The target is an anti-sigma factor antagonist from Pseudonocardiales, possibly one domain of it.

Target sequence: MRMGPTLEPSGGGDDQLSVRTERPDPGTTVLHVRGEVDMLTSSRLQTSIEQSLDAEPQVLVVDLEDVGFLGTSGLAALIQIRGAARLAGAELRLACTNRQVLRPLALAGLTGLFSIYESVPAALDAQLAE

Starting binder, the first template: SEERNRTLARLERQIDKAFEKSDKEELSEEELEELIRIVREFIEVVESFTPEEMREFFEEEAAQ

Predicted complex (target, then binder):
């Protein structure tokens, strides 16, 4: 089985979470999140998203399909990210089908606060909301 | 503030406990109603933090 690339260590890096940024067009940014979102990693996720919003995209897609754990600190980060996107004028979309993300959201009654799509392509094909 | 940080940490622990229990057994209707109340307060508290304050909170939790 082919493994993904061995990431180079970054100074102070946490191998439990990685975020990769993609810009499929000038108005759209996609963040691919992999790993665990918990007390140790939520700050890094929040920083990555705030940096992506500096470009003022119309749409920000956060891909959570490869997230293996979403703790309560991760919920706090998502709530902060929703507020930051709103202030930046960006529409926030989540791409996720895995239970490790969907179940905490549903149990906490937070599913309705987010626009959740079955995949990144589905999130990219959606029309801008008003 | 130290009080707001303590409040957020308490709410996080309460929510974590509810999630852990739900992995083992269904939550009762009363437990779900209480969780919803706790989450509403959690949202309000989180929204009261600036991004910098929230990062500092996470970093302090990680250091303990």
């Amino acid at each position: 089985m082919r493994m993904g690339p061995t990431l180079e260590p970054s100074g102070g890096g946490d191998d439990q979470l990685s975020v990769r940024t993609e810009r499929p067009d000038p108005g759209t940014t996609v963040l691919h999140v992999r790993g665990e979102v918990d007390m140790l990693t939520s700050s890094r996720l929040q920083t990555s998203i705030e940096q992506s919003l500096d470009a003022e995209p119309q749409v920000l897609v956060v891909d959570l399909e490869d997230v293996g754990f979403l703790g309560t600190s991760g919920l706090a980060a998502l709530i902060q990210i929703r507020g930051a996107a709103r202030l930046a004028g960006a529409e926030l979309r989540l791409a996720c089908t895995n239970r490790q993300v969907l179940r905490p959201l549903a149990l906490a009654g937070l599913t309705g606060l987010f626009s959740i799509y079955e995949s990144v392509p589905a999130a990219l094909d959606a029309q801008l909301a008003e | 503030s130290e009080e707001r940080n303590r409040t957020l940490a308490r709410l996080e622990r309460q929510i974590d406990k509810a999630f852990e229990k739900s992995d083992k057994e269904e939550l009762s209707e009363e437990e779900l109603e209480e969780l919803i109340r706790i989450v509403r307060e959690f949202i309000e508290v989180v929204e009261s933090f600036t991004p910098e304050e929230m990062r500092e909170f996470f970093e302090e939790e990680a250091a303990q």

The structures and every effect on binding described here are computed, inferred from how a structure prediction model judges each interface; nothing is measured.

## Ile15 and Val39

What happens when Ile15 to Val, in helix 1, joins Val39 to Ile, in helix 2? The predicted effect is strongly negative, so the template stays. Val15 still rests on the target's Thr72, as Ile15 does. Ile39 keeps Ala108 but loses Leu110, and the binder's Phe42 loses Leu75. These small losses don't fully explain so large a drop.

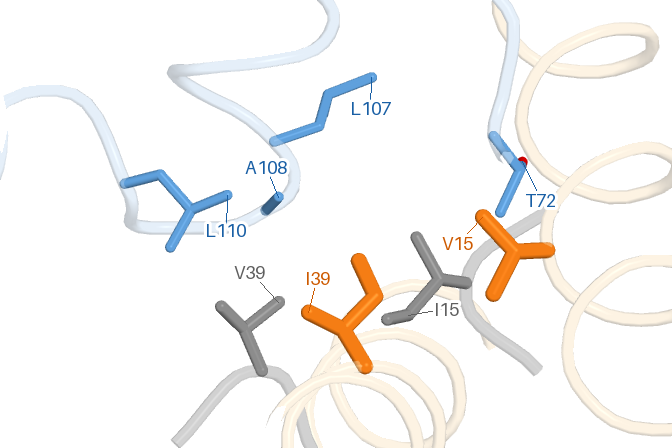
Val39 to Ile and Ile15 to Val, old side chains gray, new ones orange, with target residues Thr72, Leu107, Ala108 and Leu110 blue. Only one of the repeated predictions is pictured each time, with dashes for its possible hydrogen bonds; a bond that most other predictions lack is treated as absent in the text.

## Glu12 and Val46

Can Glu12 to His, in helix 1, pair with Val46 to Phe, in helix 2? Together they are predicted to diminish binding strongly, and the template is kept. In it, Glu12 touches Thr72 and hydrogen-bonds to Ser73, while Val46 lies against Ala76, Ile79 and Gln80 and its backbone hydrogen-bonds to Gln80. The mutant has no pose reliable enough to show new contacts. Phe46 may simply be too bulky here.

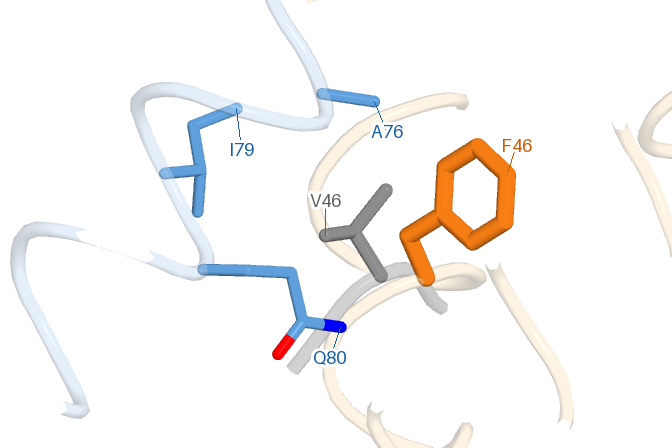
Val46 to Phe, beside target residues Ala76, Ile79 and Gln80.

## Ser22, Glu47 and Phe49

How does the binder take Ser22 to Pro in helix 1, Glu47 to Asp in helix 2 and Phe49 to Trp in the loop that follows? Badly: the predicted effect is strongly negative, and the template remains. Its Ser22 touches Leu107 and bonds through its backbone to Arg103, Glu47 sits on Ile79, and the backbone of Phe49 bonds to Gln80. The mutant's own pose is too uncertain to read. Proline generally fits poorly within a helix, which may contribute.

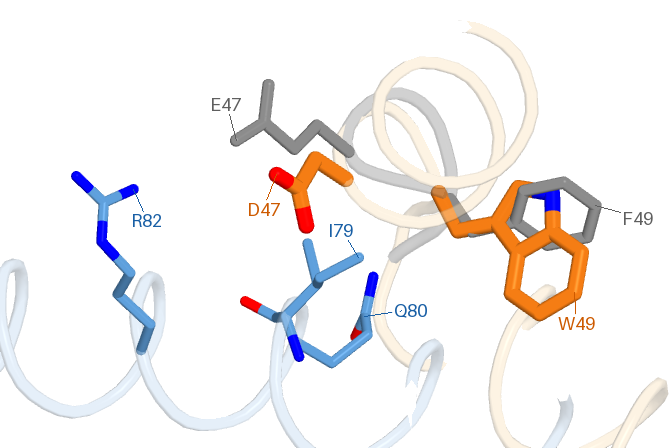
Glu47 to Asp and Phe49 to Trp, with the mutant laid onto the template's pose, near target residues Ile79, Gln80 and Arg82.

## Asp16, Leu27 and Leu35

What do three larger aromatics bring: Asp16 to Tyr in helix 1, Leu27 to Trp in a loop and Leu35 to Tyr in helix 2? A strongly negative predicted effect, so none is carried forward. Yet Tyr35 keeps Leu107, adds Ala108 and hydrogen-bonds to the backbone of both. Tyr16 packs against Thr72 where Asp16 hydrogen-bonds to it, and Trp27 grazes Leu107 much as Leu27 does. Elsewhere, Phe42 loses Thr72 and Val46 loses its packing on Gln80. The local gains at Tyr35 evidently don't decide the result, and the contacts leave its size unexplained.

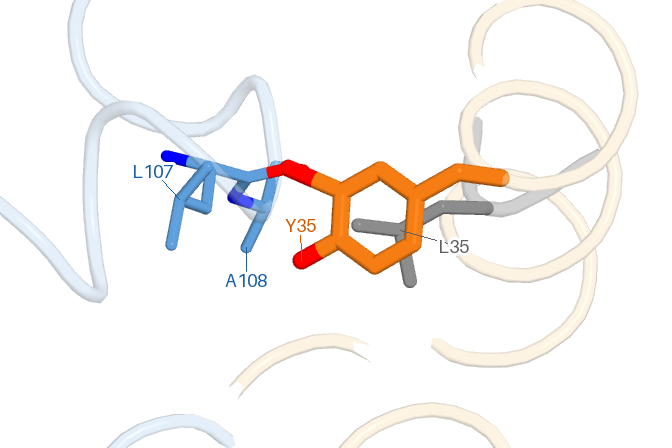
Leu35 to Tyr, with target residues Leu107 and Ala108.

## Asp16, Phe19 and Phe42

Could Asp16 to Arg and Phe19 to Met, both in helix 1, work with Phe42 to Leu in helix 2? The mutant is predicted to diminish binding strongly, and the template stands. There, Asp16 hydrogen-bonds to Thr72, Phe19 covers Leu75, Pro104 and Leu107, and Phe42 covers Thr72, Leu75, Ala76 and Ile79. No trustworthy pose shows what replaces these contacts. One plausible factor is that leucine fills less space than phenylalanine at 42, but the three changes are not separated.

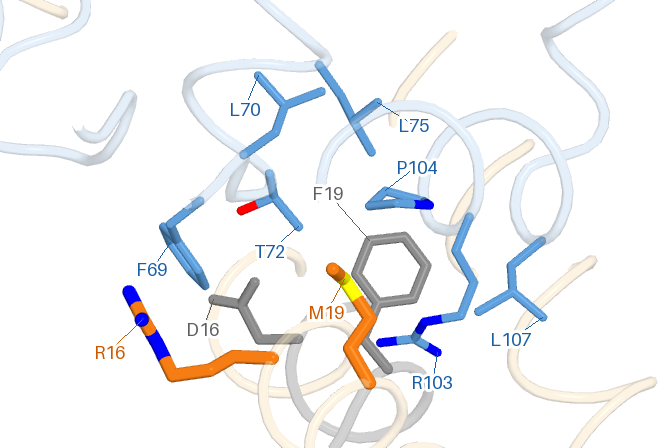
Phe19 to Met and Asp16 to Arg, among target residues Phe69, Leu70, Thr72, Leu75, Arg103, Pro104 and Leu107.

## Phe19 and Phe58

Does it matter if Phe19 becomes Leu in helix 1 while Phe58 becomes Tyr in helix 3? Hardly: the predicted effect is close to neutral, and the template is retained. Leu19 gives up Leu75 but holds Pro104 and Leu107. Tyr58 keeps Ser73 and Ala76 while losing Ser42, Ser43 and Ala77, and Glu12 drops its hydrogen bond to Ser73. The pair probably passes because Leu19 stays hydrophobic and Tyr58 stays aromatic.

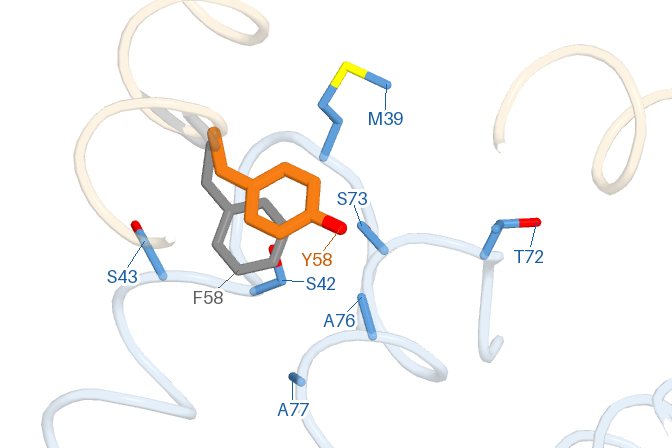
Phe58 to Tyr, near target residues Met39, Ser42, Ser43, Thr72, Ser73, Ala76 and Ala77.

## Phe19, Phe42 and Val46

What if Phe19 to Leu is combined with Phe42 to Ser and Val46 to Ile, both in helix 2? Now the predicted effect is strongly negative, and the template does not change. Phe19 to Leu also occurs in the near-neutral mutant above, so suspicion falls on the other two, though nothing here separates them. The new contacts can't be read with confidence. Serine is small and polar, probably a poor replacement for Phe42 against Leu75, Ala76 and Ile79.

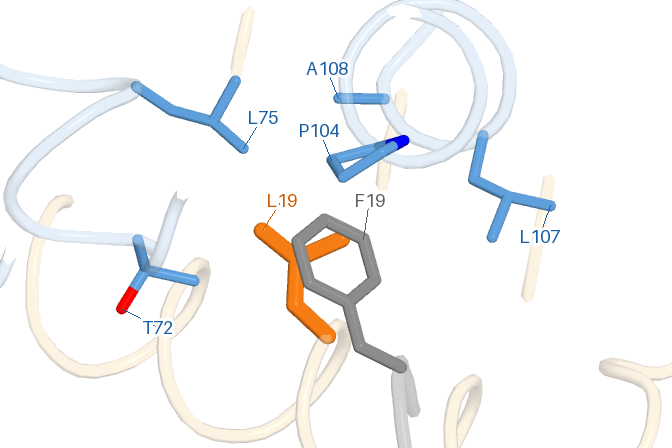
Phe19 to Leu, with target residues Thr72, Leu75, Pro104, Leu107 and Ala108.

## Glu12, Ile43 and Glu61

How do Glu12 to Met in helix 1, Ile43 to Val in helix 2 and Glu61 to Leu in helix 3 behave together? They are predicted to boost binding, and this mutant becomes the new template. Met12 lies on Thr72 and Ser73, giving up the hydrogen bond Glu12 makes to Ser73. Val43 keeps Ile79 but not Leu110, and Leu61 still covers Met39. Replacing acidic Glu61 with a hydrophobic side chain likely suits Met39, though the gain belongs to the set of three.

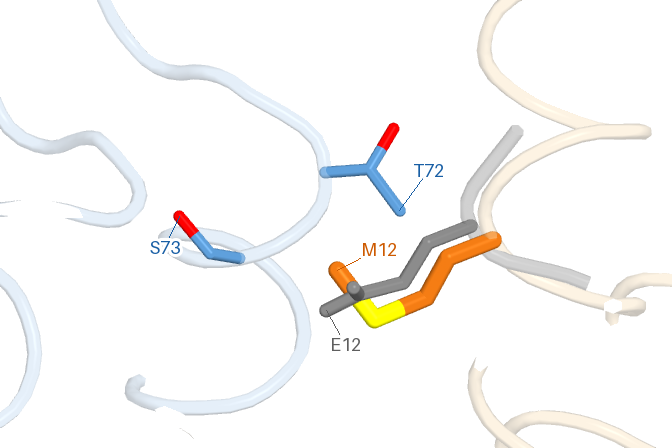
Glu12 to Met, beside target residues Thr72 and Ser73.

## Ile36 and Ala62

Starting from that template, what follows from Ile36 to Gln in helix 2 and Ala62 to Ile in helix 3? The predicted effect is positive again, and both changes enter the template. Ile36 has no lasting contact with the target, whereas Gln36 hydrogen-bonds to the backbone of Leu107 and rests on Ala108 and Gly109. Ile62 settles on Leu40, which Ala62 only grazes. Leu32 also gains Leu107, while Glu47, Met54 and Phe58 each lose a contact. A polar side chain at 36 and a larger hydrophobic one at 62 both plausibly help.

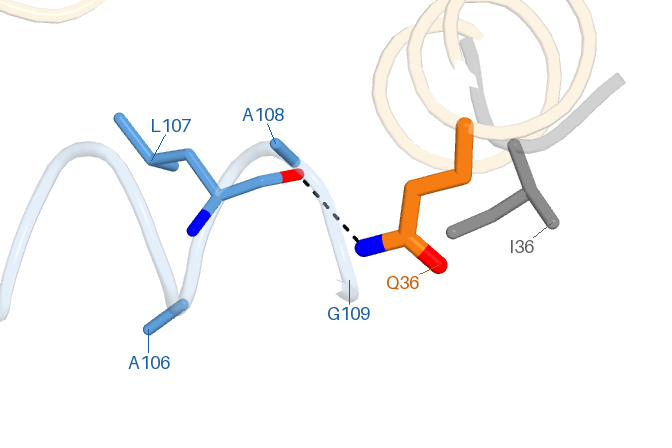
Ile36 to Gln, with target residues Ala106, Leu107, Ala108 and Gly109.

## Phe19, Ser22 and Val46

Can the template absorb Phe19 to Gly and Ser22 to Met in helix 1, plus Val46 to Leu in helix 2? This mutant is predicted to diminish binding strongly and is set aside. Gly19 has no steady contact with the target. Met22 packs on Leu107 but loses both hydrogen bonds to Arg103, one from the backbone and one from the side chain of Ser22. Leu46 largely holds its place, losing only the packing on Gln80. Gln36 also loses its hydrogen bond to Leu107. Glycine has no side chain to cover what Phe19 covers, a likely part of the cost.

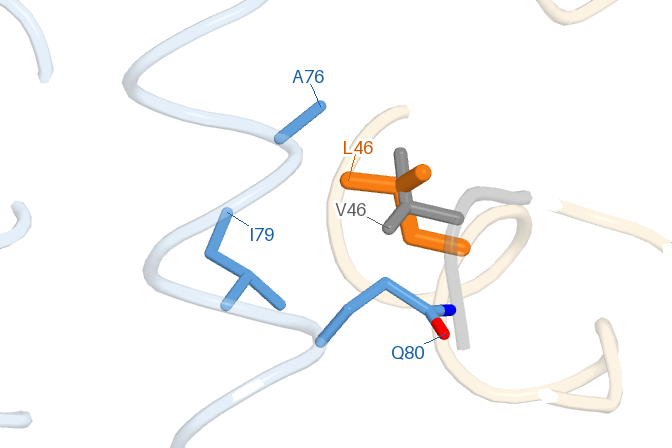
Val46 to Leu, near target residues Ala76, Ile79 and Gln80.

## Ile15 and Glu47

Is there room for Ile15 to Leu in helix 1 alongside Glu47 to Gln in helix 2? The predicted effect is negative, and the template stays. Leu15 sits on Thr72 just as Ile15 does. Glu47 forms a salt bridge with Arg82 in the current template, while Gln47 only grazes Arg82 and Ile79. Glutamine carries no charge, so losing that salt bridge is a reasonable suspect.

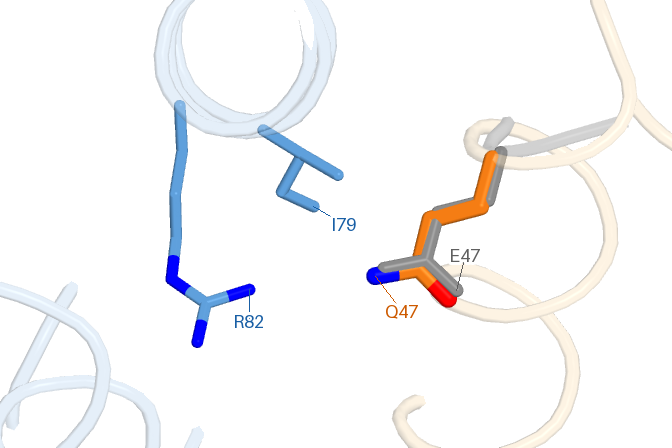
Glu47 to Gln, beside target residues Ile79 and Arg82.

## Phe42, Glu47 and Phe58

What comes of Phe42 to Val and Glu47 to Asp in helix 2, with Phe58 to Met in helix 3? A negative predicted effect, so the template is unchanged. Val42 has only a slight touch on Ile79 in place of Phe42's four partners. Asp47 loses the salt bridge with Arg82, and Val46 loses its backbone hydrogen bond to Gln80. Met58 still meets Ser73. Valine is probably too small to cover the patch under Phe42.

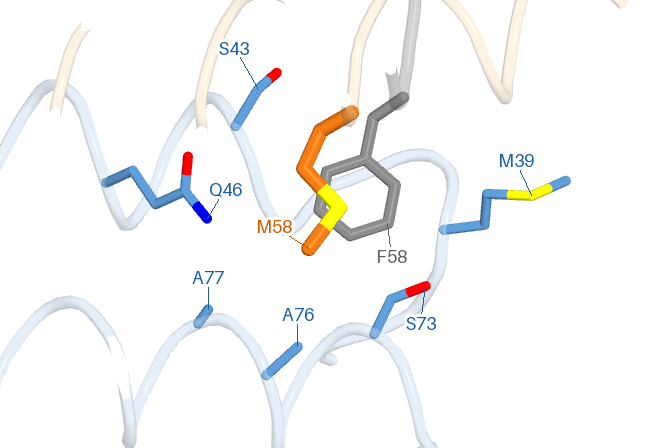
Phe58 to Met, among target residues Met39, Ser43, Gln46, Ser73, Ala76 and Ala77.

## Ser22, Leu32 and Glu47

Would an added acid help, with Ser22 to Glu in helix 1 beside Leu32 to Ile and Glu47 to Met in helix 2? No: the mutant is predicted to diminish binding, and the template is kept. Glu22 does form a salt bridge with Arg103, but Ser22's hydrogen bonds go, and so does the salt bridge from neighboring Asp23 to the same arginine. Ile32 scarcely meets Leu107, and Met47 packs on Ile79 without bridging Arg82. The new charge seems to replace an existing interaction, not add to it.

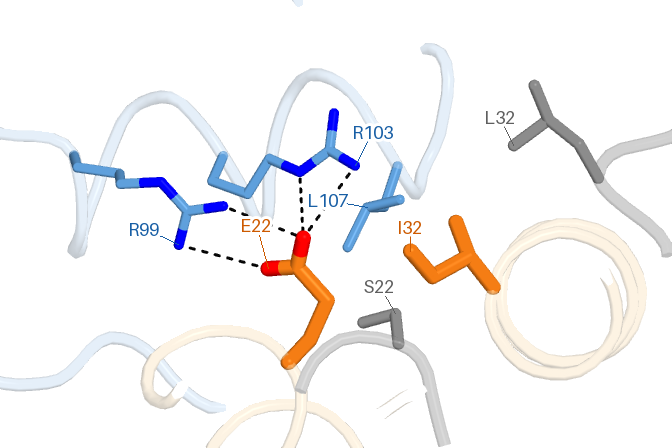
Ser22 to Glu and Leu32 to Ile, with target residues Arg99, Arg103 and Leu107.

## Phe42, Glu47 and Pro51

How does the complex respond to Phe42 to Thr and Glu47 to Ala in helix 2, and Pro51 to Thr in helix 3? With a strongly negative predicted effect; the template holds. The whole binder shifts on the target. Thr42 barely reaches Thr72, Ala47 packs on Ala76 and Ile79 but cannot bridge Arg82, and Thr51 hydrogen-bonds to Glu50, where Pro51 packs. Asp16 gains contacts, while Ser22 loses its backbone bond to Arg103 and Leu32 and Leu35 leave Leu107. Small, polar Thr42 is probably a weak anchor.

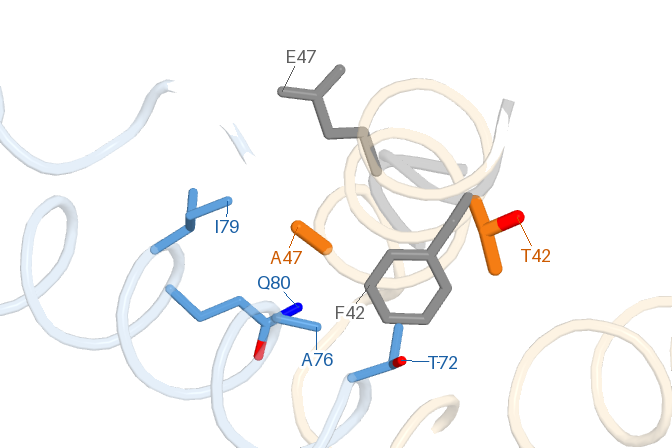
Phe42 to Thr and Glu47 to Ala, with the template laid onto the mutant's pose, near target residues Thr72, Ala76, Ile79 and Gln80.

## Phe19, Phe49 and Arg55

Do Phe19 to Met in helix 1, Phe49 to Leu in the loop and Arg55 to Gln in helix 3 shift the balance? Barely: the predicted effect is about neutral, and the template remains. Met19 trades Leu75 for Ala108 and keeps Pro104 and Leu107. Leu49 preserves the backbone hydrogen bond to Gln80. Gln55 hydrogen-bonds to Ser43 and Thr47, which Arg55 only grazes. Methionine is still hydrophobic, which probably lets it stand in for Phe19.

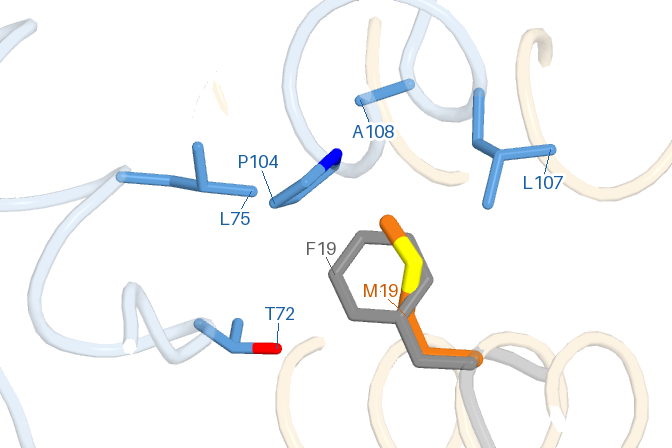
Phe19 to Met, beside target residues Thr72, Leu75, Pro104, Leu107 and Ala108.

## Phe42 and Phe58

Can Phe42 to Tyr, which keeps the ring, be joined to Phe58 to Leu? The predicted effect is negative, and neither change is adopted. Tyr42 hydrogen-bonds to Gln80 and stays on Ala76 and Ile79, but leaves Thr72 and Leu75. Leu58 loses Ser73 and merely brushes Glu50 and Gln80. Farther away, Asp23 loses its salt bridge with Arg103. Tyrosine's added polarity may suit this largely hydrophobic patch less well.

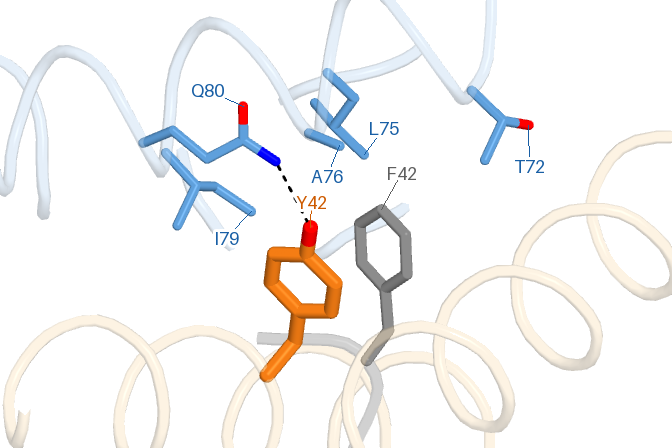
Phe42 to Tyr, with target residues Thr72, Leu75, Ala76, Ile79 and Gln80.

## Phe42 and Val46

And if Phe42 to Tyr is paired instead with Val46 to Pro in the same helix? Binding is predicted to diminish strongly, so the template stays. Tyr42 now hydrogen-bonds to the backbone of Thr72 and packs only on Ala76. Pro46 also keeps just Ala76, losing Ile79, Gln80 and the backbone hydrogen bond. Proline's poor fit within helices is a likely contributor.

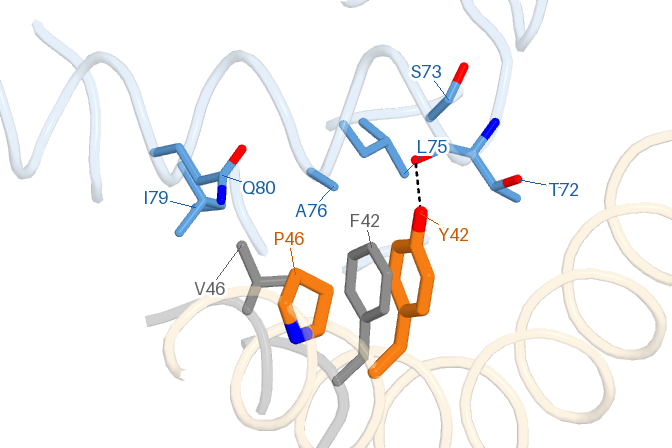
Phe42 to Tyr and Val46 to Pro, among target residues Thr72, Ser73, Leu75, Ala76, Ile79 and Gln80.

## Val39 and Phe42

What do Val39 to Ala and Phe42 to Pro, both in helix 2, do to the template? They are predicted to diminish binding strongly, and they are not kept. Val39 normally covers Ala108 and Leu110, and Phe42 its four partners from Thr72 to Ile79. The mutant's placement is too doubtful to name replacements. Both changes remove hydrophobic bulk, which probably hurts.

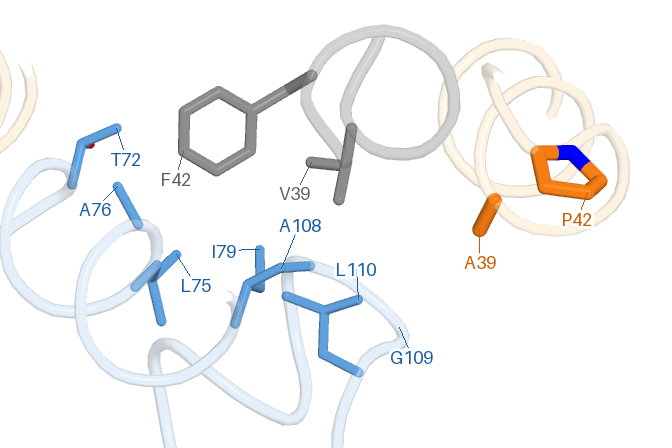
Val39 to Ala and Phe42 to Pro, with the mutant laid onto the template's pose, near target residues Thr72, Leu75, Ala76, Ile79, Ala108, Gly109 and Leu110.

## Phe49, Met54 and Phe58

Do polar side chains work at Phe49 to Lys in the loop and at Met54 to Gln and Phe58 to Lys in helix 3? The predicted effect is negative, and the template is unchanged. Lys49 keeps the backbone bond to Gln80, and Gln54 still packs on Gln80. Lys58 leaves Ser73, packs on Met39 and hydrogen-bonds to Ser42 and Gln46. With so much kept or gained, the contacts don't explain the loss.

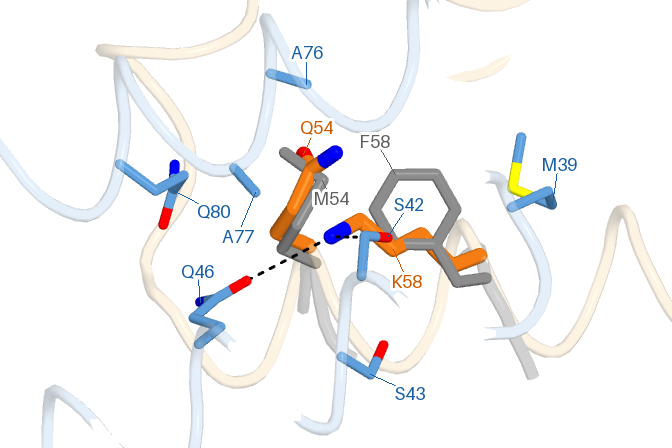
Phe58 to Lys and Met54 to Gln, with target residues Met39, Ser42, Ser43, Gln46, Ala76, Ala77 and Gln80.

## The final design

Which design leads? It is the template carrying Glu12 to Met, Ile36 to Gln, Ile43 to Val, Glu61 to Leu and Ala62 to Ile, with predicted binding far better than the start's.

Final binder sequence: SEERNRTLARLMRQIDKAFEKSDKEELSEEELEELQRIVREFVEVVESFTPEEMREFFEELIAQ

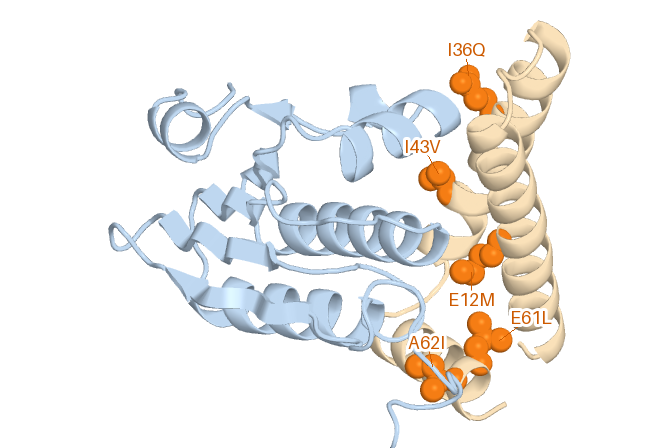
The whole final complex, target pale blue and binder pale orange, with side chains that differ from the start as orange spheres.

## What this target wants

Which positions carry the interface? The predictions favor a hydrophobic core in helix 2. Phe42 covers Thr72, Leu75, Ala76 and Ile79, and every mutant that changes it fares worse, even with tyrosine. Val46 is similar: phenylalanine, isoleucine, leucine and proline all appear in strongly negative mutants. Val39, facing Ala108 and Leu110, also seems best left alone. Since changes always come in groups, these are strong suspicions, not proofs.

Where is there latitude? Position 19 wants a hydrophobic side chain over Pro104 and Leu107; leucine and methionine each appear in a near-neutral mutant, glycine only in a poor one. Position 58 accepts tyrosine in a near-neutral pair, while methionine, leucine and lysine occur only in negative sets. At 49 the backbone makes the contact, and leucine is tolerated.

Where do polar groups belong? The predictions favor an acid at 47 for Arg82, specifically glutamate, and Ser22 with Asp23 for Arg103. Gln36 suits the exposed backbone at Leu107. Around the rim, Met12, Leu61 and Ile62 belong to the sets that gain.

What is best avoided? Proline within the helices, small or polar replacements for Phe42, and trust in a new hydrogen bond or salt bridge by itself: several mutants gain one and are still predicted to bind less well.